An arginine projects from a strand of the target, a bacterial MIP18 family-like domain-containing protein, at a site bordered by helices rich in glutamate. The binder is a nanobody, numbered sequentially along its chain rather than by an antibody scheme. Every structure and every effect on binding described here is computed, not measured.

Target sequence: MAWTYCTINEMTTRERVYERLATVMDPELHVDIVSLGLIYRVVIKDGRIEVTMTLTTPGCPLAPVIERLITEALAPLEAKAVKLKLVWEPAWTKEMMSEEARLALGMV

Starting nanobody: QWQLVESGGGLVQAGGSLRLSCTASGRNANFDIMGWYRQTAGNEREWVAYITRGGSTNYADSVKGRFTISRDNAKNTVYLQMNSLKPEDTAVYYCAARLNPTPDPRDKYGYYSWGQGTPVTVSS

Co-folded model of the target and the binder:
Amino acid sequence: MAWTYCTINEMTTRERVYERLATVMDPELHVDIVSLGLIYRVVIKDGRIEVTMTLTTPGCPLAPVIERLITEALAPLEAKAVKLKLVWEPAWTKEMMSEEARLALGMV
Amino acid sequence: QWQLVESGGGLVQAGGSLRLSCTASGRNANFDIMGWYRQTAGNEREWVAYITRGGSTNYADSVKGRFTISRDNAKNTVYLQMNSLKPEDTAVYYCAARLNPTPDPRDKYGYYSWGQGTPVTVSS
């Protein structure tokens, strides 16, 4: 039952990655980075985690802080490696926020 | 934190119909994108359909005209009505959800939460 084994292990880990990422707050907006729509995808392969993400502003001076917070948030998962792939395409827009986050920030 | 529970799978004869349901629960379970995927042994999980909070739908070519996705936002529930079932539709069907819009709603790696799957067997 190879597909069952892969499905259980990879899906459980991906869900836990997203749960951990949801604890990371943007330092200026005070909204978690998942609700902001900054996380585009998470790939897990051979115990390694790759997070593809963006930031609200290109060249954000807080990028190293956010990367450190993410690394700390994912540490309990004990992955073999964590890679943060920062991308700018497609560019982030406020429409990528959850509806609740947009309402909380008054960006309707 | 979020939980998705699928139901409605089973054994059905070719040409028959099944309706799958998936209910999401948890804090702020107001998902923008909900979708269905399916998986056969030895293969990667395959996209079937998605629906947005606004009701926009899209389908894989292999199911267009036979499957209909719908949702009840008040109940945080997505449905998949599967008609004219074929043996090649035999798979485990998974519900998936993402809290916010995405540039690629068919990318399985962009979904935050998944159900444990409901098996569907279509016999000839």

That arginine, target R41, forms a salt bridge with D107 in the binder's CDR3. The same loop reaches target Y18, V34 and M96, while CDR2 meets target E99. Each variant is compared with the baseline, the best design so far, which is initially the starting nanobody.

Binder T102, in CDR3, has no steady contact with the target. Does T102G improve predicted binding, or is it a liability?

Neither; it's neutral, and T102 stays. The glycine makes a backbone hydrogen bond with target M96, but other contacts go, including hydrogen bonds to target V34 and I39, and binder D32 nears the like charge of target E99. Gains and losses may cancel.

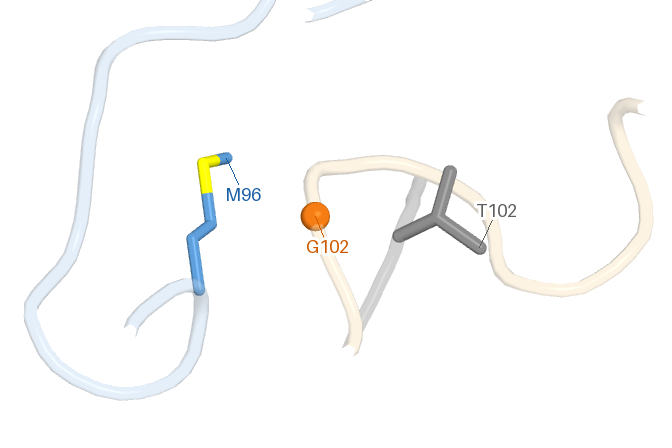
T102G beside target M96, with the old side chain in gray, the new residue in orange and the target in blue. Only one of the repeated predictions is pictured each time, with dashes for its possible hydrogen bonds; a bond that most other predictions lack is treated as absent in the text.

In CDR3, P103 rests on target P90, Y109 lies against target R14, R41 and V43, and Y112 touches target Y18 and V34. How does P103L/Y109L/Y112S alter the interaction?

The predicted interaction is greatly diminished, and the variant is dropped. No reliable bound arrangement emerges. Removing three rings may strip away too much packing, though no single mutation can be blamed.

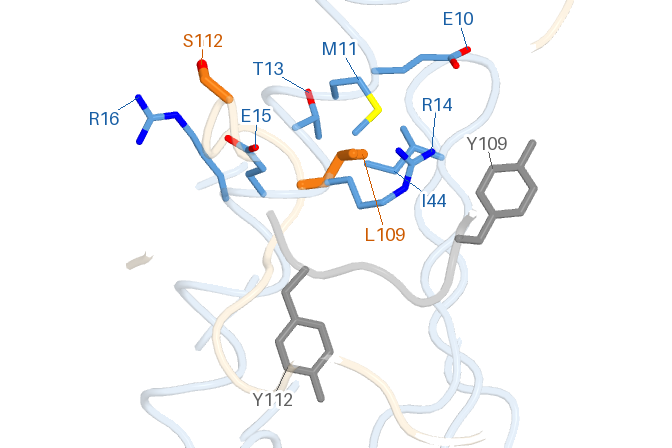
Y109L and Y112S laid onto the baseline pose, near target residues including M11, R14 and E15.

Neither M34 in CDR1 nor K108 in CDR3 touches the target consistently. Is this binder improved by M34R/K108E?

It appears so: predicted binding improves, and this variant becomes the baseline. Binder R34 makes no steady contact, E108 only grazes target R14, and binder R53 now lies against target E99. An acidic residue may suit the nearby target arginines better than lysine, but the contacts explain little and the two mutations are not separated.

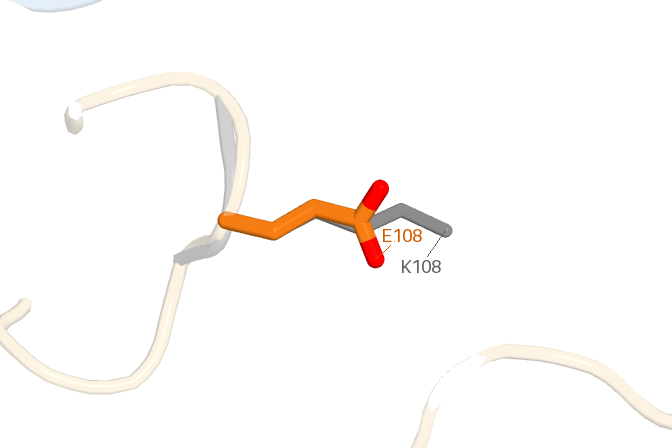
K108E, with no target residue close enough to be drawn.

Besides its side-chain packing, binder Y109 makes backbone hydrogen bonds with target Y18 and V42. Does Y109P improve binding, or is it a liability?

It's a predicted liability, so tyrosine stays. Proline keeps both bonds and still meets target R41 and V43, but no longer covers target R14. Losing the large ring probably costs more than a new salt bridge between binder E108 and target R14 returns.

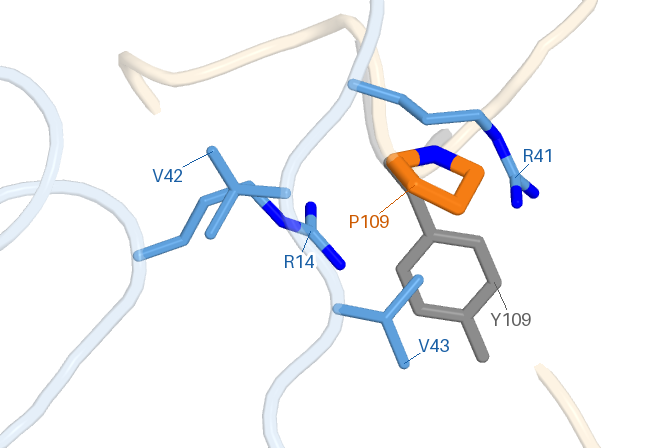
Y109P among target R14, R41, V42 and V43.

R53 in CDR2 forms a salt bridge with target E99. N100 in CDR3 hydrogen-bonds to the backbone of target V34 and M96 and touches M97 and S98. What does R53T/N100Y do to the interaction?

It is sharply diminished in the prediction, and the baseline stands. Threonine has no steady partner, and tyrosine merely leans on target V34 without either hydrogen bond. The lost salt bridge, the extra bulk near the target backbone, or both could be responsible.

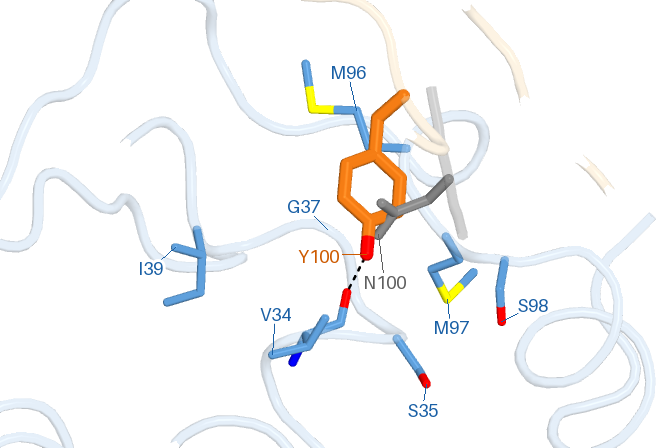
N100Y with target residues including V34, S35, M96 and S98.

Binder D107 pairs with the charge of target R41, and binder Y109 lies against that same arginine. Is the nanobody improved by D107A/Y109F?

It appears not; predicted binding is far worse, and the pair is discarded. The binder cannot be placed with confidence. Losing the salt bridge is a plausible cause, but the tyrosine hydroxyl goes too, so its part remains open.

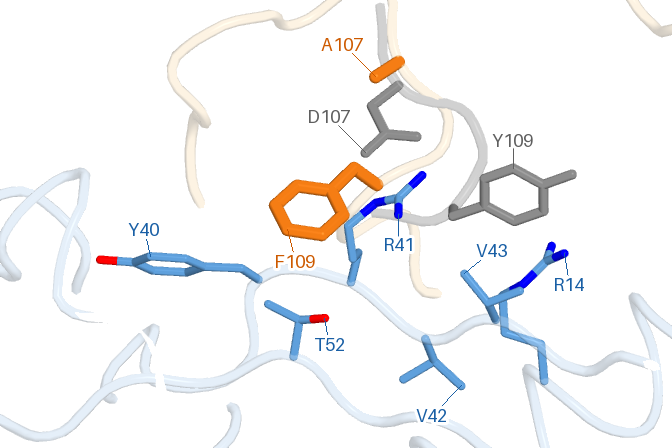
D107A/Y109F laid onto the baseline pose, near target residues including R14, Y40, R41 and V43.

With M34R/K108E in place, binder T102 still lacks a steady partner. Does T102G help binding here, or is it a liability?

Neither; the prediction is about level, and the mutation is not kept. The backbone bond to target M96 forms again, and binder D32 engages target S98 and E99. These gains may be offset as binder R98 loses its bond to target I39 and binder R53 loses its packing against target E99.

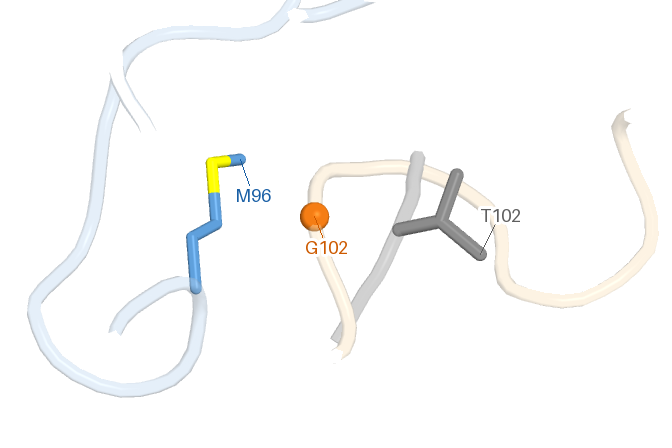
T102G next to target M96.

L99 in CDR3 only brushes target S35 and S98. How does L99K alter the interaction between binder and target?

It leaves the predicted interaction essentially unaltered, so leucine stays. Lysine gains a salt bridge with target E100, while binder Q1 loses contact with target E19. The new charge pair may only just repay the cost of shedding water and restraining a flexible side chain.

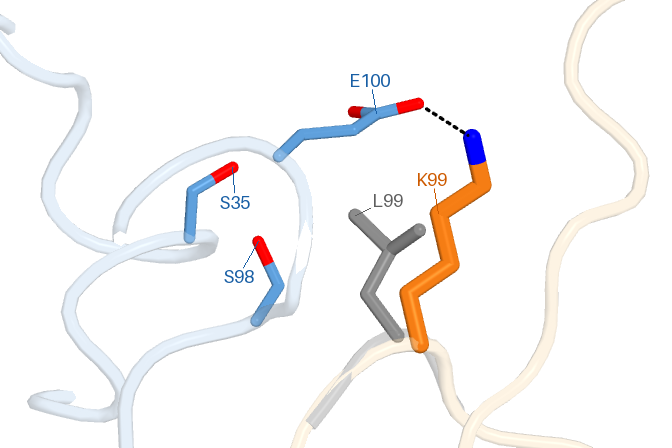
L99K with target S35, S98 and E100.

The ring of P101 in CDR3 sits against target M96. Is this binder improved by P101G?

It appears not; predicted binding hardly changes, and proline is retained. Glycine trades the packing for a backbone hydrogen bond with the same methionine, which suggests that the ring is dispensable here.

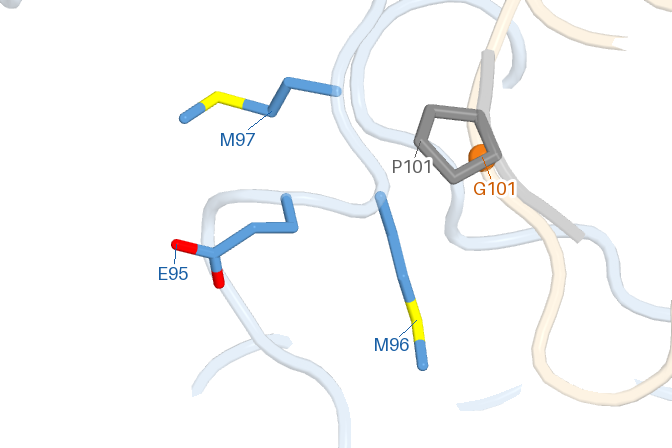
P101G beside target E95, M96 and M97.

Binder R53 pairs with target E99, binder N100 bonds to target V34 and M96, and Y111 in CDR3 skims target R14 and Y18. Does R53K/N100F/Y111L improve binding, or is it a liability?

It's a severe liability in the prediction and is set aside. There is no dependable complex to inspect. Phenylalanine cannot make asparagine's side-chain hydrogen bonds and may crowd the site, as tyrosine might, but neither aromatic is tested alone.

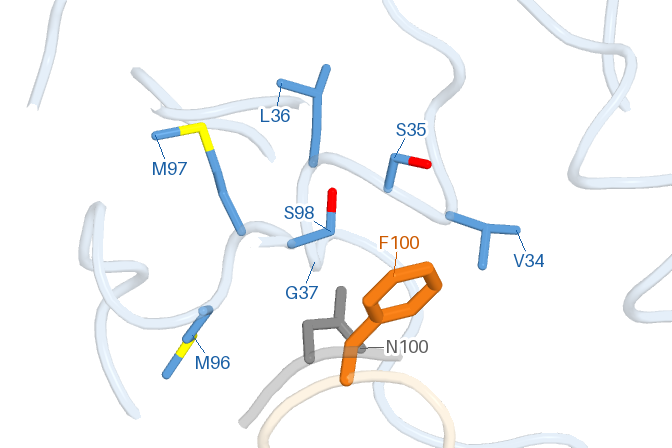
N100F with target V34 to G37 and M96 to S98.

Binder N100 lies between target V34 and M96 to S98. Farther along CDR3, G110 lightly contacts target Y18, Y40 and R41, and Y112 covers target Y18 and V34. How does N100S/G110A/Y112A change the interaction?

The predicted interaction is enhanced, and all three mutations join the baseline. Binder S100 touches target S98, A110 keeps glycine's faint contacts, and A112 retains target Y18. With contacts mostly lost, the gain has no obvious explanation. Smaller side chains may let the loop seat better, or A110 may steady it.

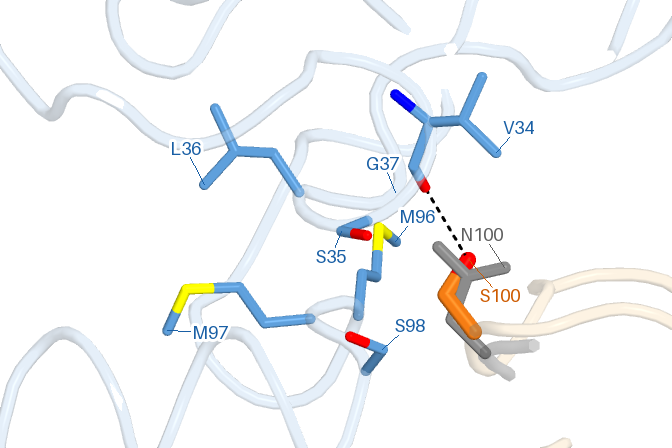
N100S among target residues including V34, S35, M96 and S98.

In this altered CDR3, T102 again has no lasting contact with the target. Is the binder improved by T102G?

It appears so; predicted binding is better, and G102 is carried forward. As before, the bond to target M96 appears and the one to target I39 goes. Binder Q1, W2 and D32 also gain contacts with target E19, E15 and S98, respectively. Since the same mutation is neutral on the earlier baselines, its benefit seems to depend on N100S/G110A/Y112A, perhaps through how the loop settles.

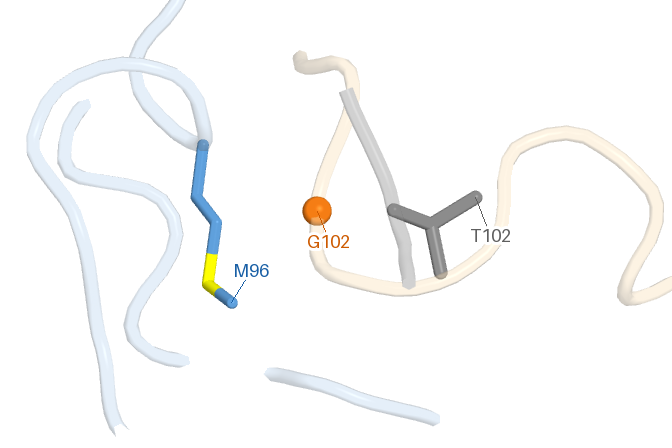
T102G shown with target M96.

Binder Y109 continues to span target R14, R41 and V43. Does Y109V strengthen binding, or is it a liability?

It's a predicted liability, and tyrosine remains. Valine preserves the backbone hydrogen bonds and touches both arginines, but misses target V43. As with proline, a small side chain seems unable to cover the whole patch.

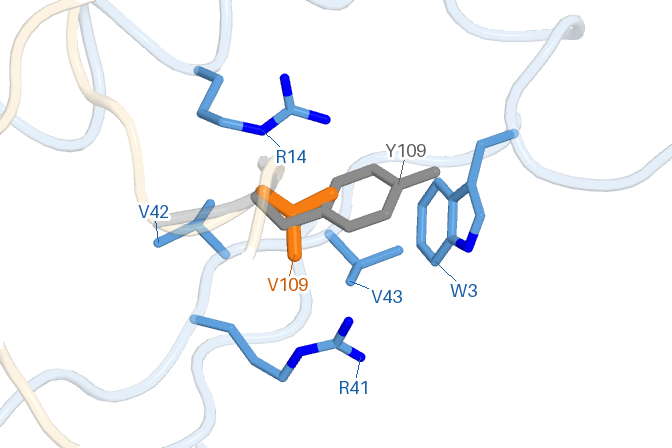
Y109V with target W3, R14, R41, V42 and V43.

D32 in CDR1 touches target S98 and hydrogen-bonds to the backbone of target E99, close to that residue's negative charge. How does D32N affect the interaction?

The modelled interaction is greatly diminished, so aspartate stays. Asparagine removes the like-charge pairing and still touches target S98, but the hydrogen bond disappears, as do those from binder Q1 and S113 to target E19 and E15. A carboxylate is a strong acceptor for a backbone NH, which probably outweighs the repulsion.

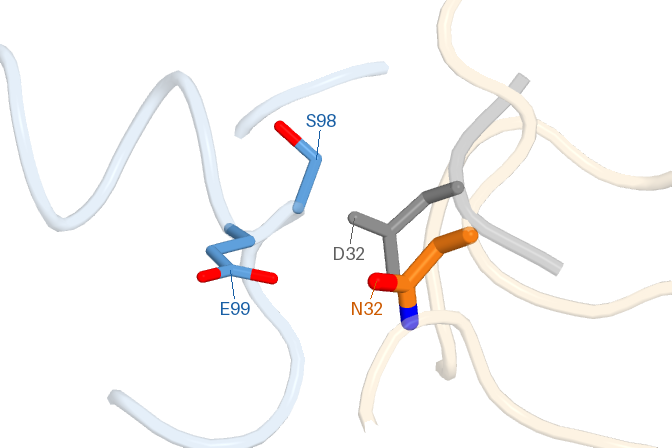
D32N beside target S98 and E99.

Binder R53 holds target E99, binder Y109 covers target R14, R41 and V43, and S113 in CDR3 hydrogen-bonds to target E15. Is the design improved by R53K/Y109I/S113H?

It appears not; predicted binding falls steeply, and the baseline is unchanged. No trustworthy placement is found. Isoleucine may share valine's limited reach, while lysine and histidine could disturb polar contacts, but their shares are unknown.

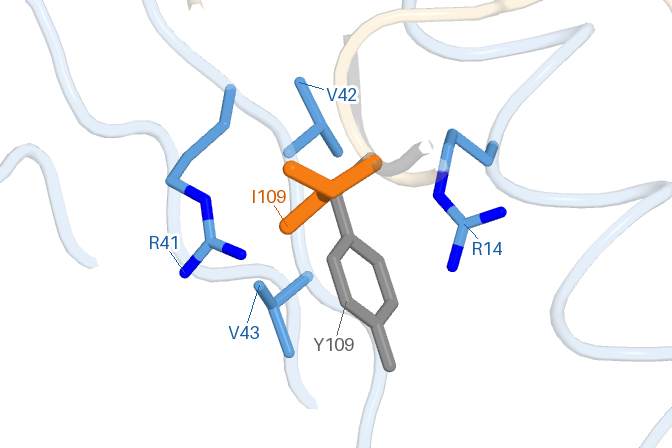
Y109I laid onto the baseline pose, with target R14, R41, V42 and V43.

P103 in CDR3 now nestles against target Y40, P90 and M96. Does P103M improve binding, or is it a liability?

It's a large predicted liability, and proline is kept. Methionine reaches target Y40 and P90 but loses M96, and binder P101 slips off target M97. Proline's compact ring likely fits this hydrophobic patch while also holding the loop in shape.

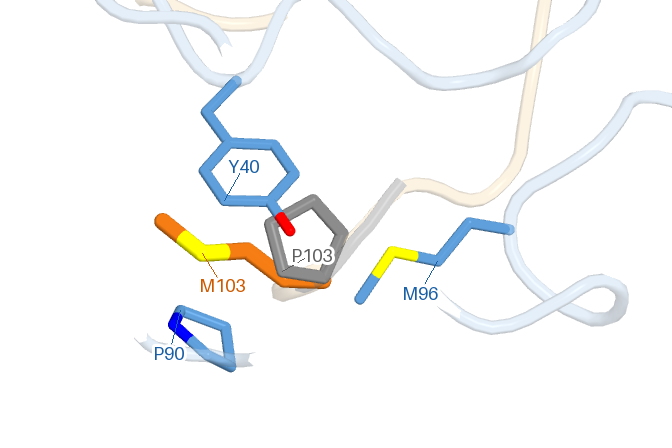
P103M with target Y40, P90 and M96.

In the baseline, binder P101 touches target M96 and M97. How does P101M alter the interaction?

It leaves predicted binding about the same and is not adopted. Methionine gives up target M97 but stays against M96 and adds a backbone hydrogen bond to it. Together with P101G, this suggests a position that tolerates very different side chains.

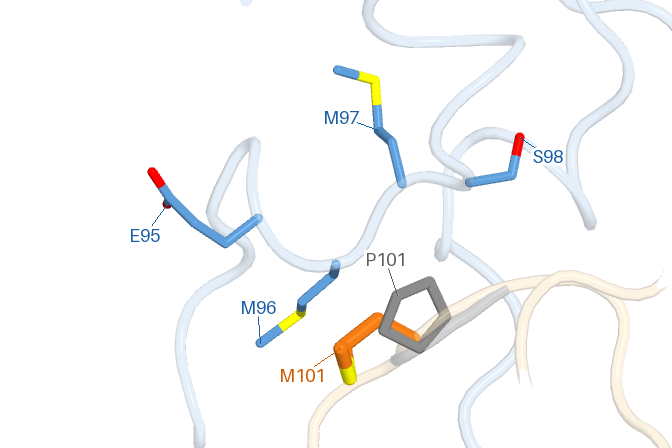
P101M near target E95, M96, M97 and S98.

Binder D32 bonds to the backbone of target E99, while binder Y109 lies across target R14, R41 and V43. Is this nanobody improved by D32R/Y109H?

It appears not; computed binding is much worse, and neither mutation is kept. Arginine bonds to the backbone of target E95 instead. Histidine swaps packing against target R14 for a hydrogen bond, and binder Q1 and W2 lose contacts with target E19. Given D32N, the missing aspartate could account for much of the drop, though histidine may contribute.

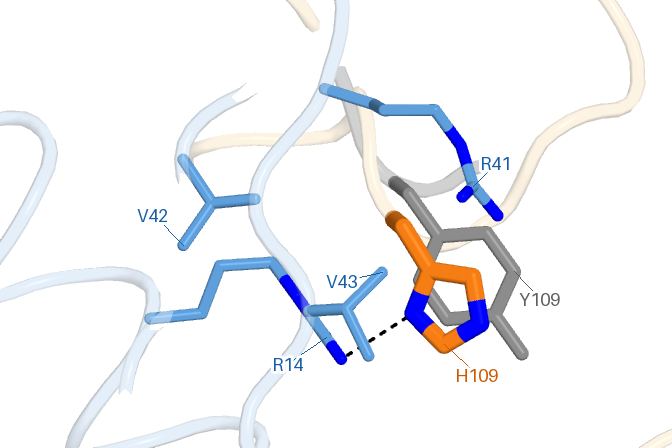
Y109H among target R14, R41, V42 and V43.

Next to binder Y109 and its contacts with target R14, R41 and V43, binder A110 just grazes target Y18 and Y40. Does Y109L/A110R improve binding, or is it a liability?

It's a major predicted liability, and the baseline holds. The bound arrangement is too uncertain to read. Leucine may cover less surface than tyrosine, and arginine may bring unwelcome bulk and positive charge near target R41.

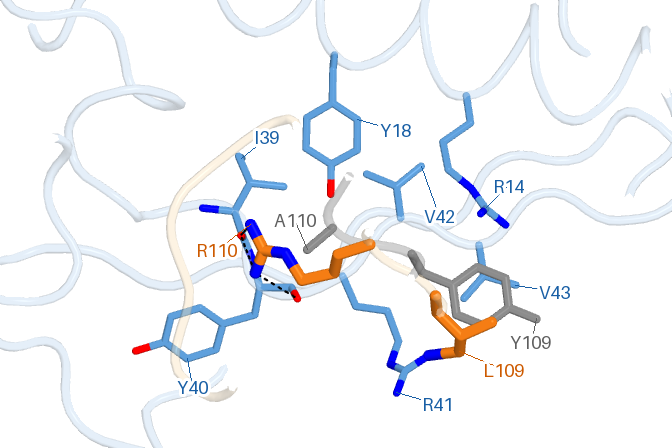
Y109L/A110R laid onto the baseline pose, near target residues including R14, Y18, Y40 and R41.

The best design overall carries M34R/N100S/T102G/K108E/G110A/Y112A. It is predicted to bind far better than the start, with a confidently modelled interface.

Final sequence: QWQLVESGGGLVQAGGSLRLSCTASGRNANFDIRGWYRQTAGNEREWVAYITRGGSTNYADSVKGRFTISRDNAKNTVYLQMNSLKPEDTAVYYCAARLSPGPDPRDEYAYASWGQGTPVTVSS

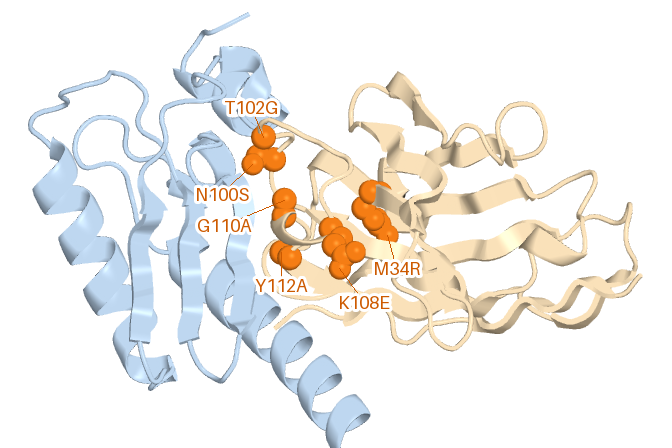
The whole final complex, with the target in pale blue, the binder in pale orange and side chains that differ from the start as orange spheres.

Against this target, the predictions favor a CDR3 that combines backbone hydrogen bonds with well-fitted rings. Binder Y109 pairs with the backbone of target V42 while covering R14, R41 and V43, and binder P103 fits against target Y40, P90 and M96. In CDR1, they favor aspartate at 32, bonded to the backbone of target E99 despite the nearby like charge. Single mutations support all three choices.

The predictions also favor small residues at binder positions 100, 110 and 112 as a set, glycine at 102 once that set is present, and R34 with E108 as a pair. The salt bridges from binder D107 to target R41 and binder R53 to target E99 look worth keeping, although that evidence comes only from combined mutations. Binder positions 99 and 101 tolerate the replacements tried.

The changes to avoid in the binder, as modelled, are a small side chain at 109, methionine for the proline at 103 and loss of the carboxylate at 32. Less certainly, the predictions also disfavor an aromatic ring at 100 and arginine at 110.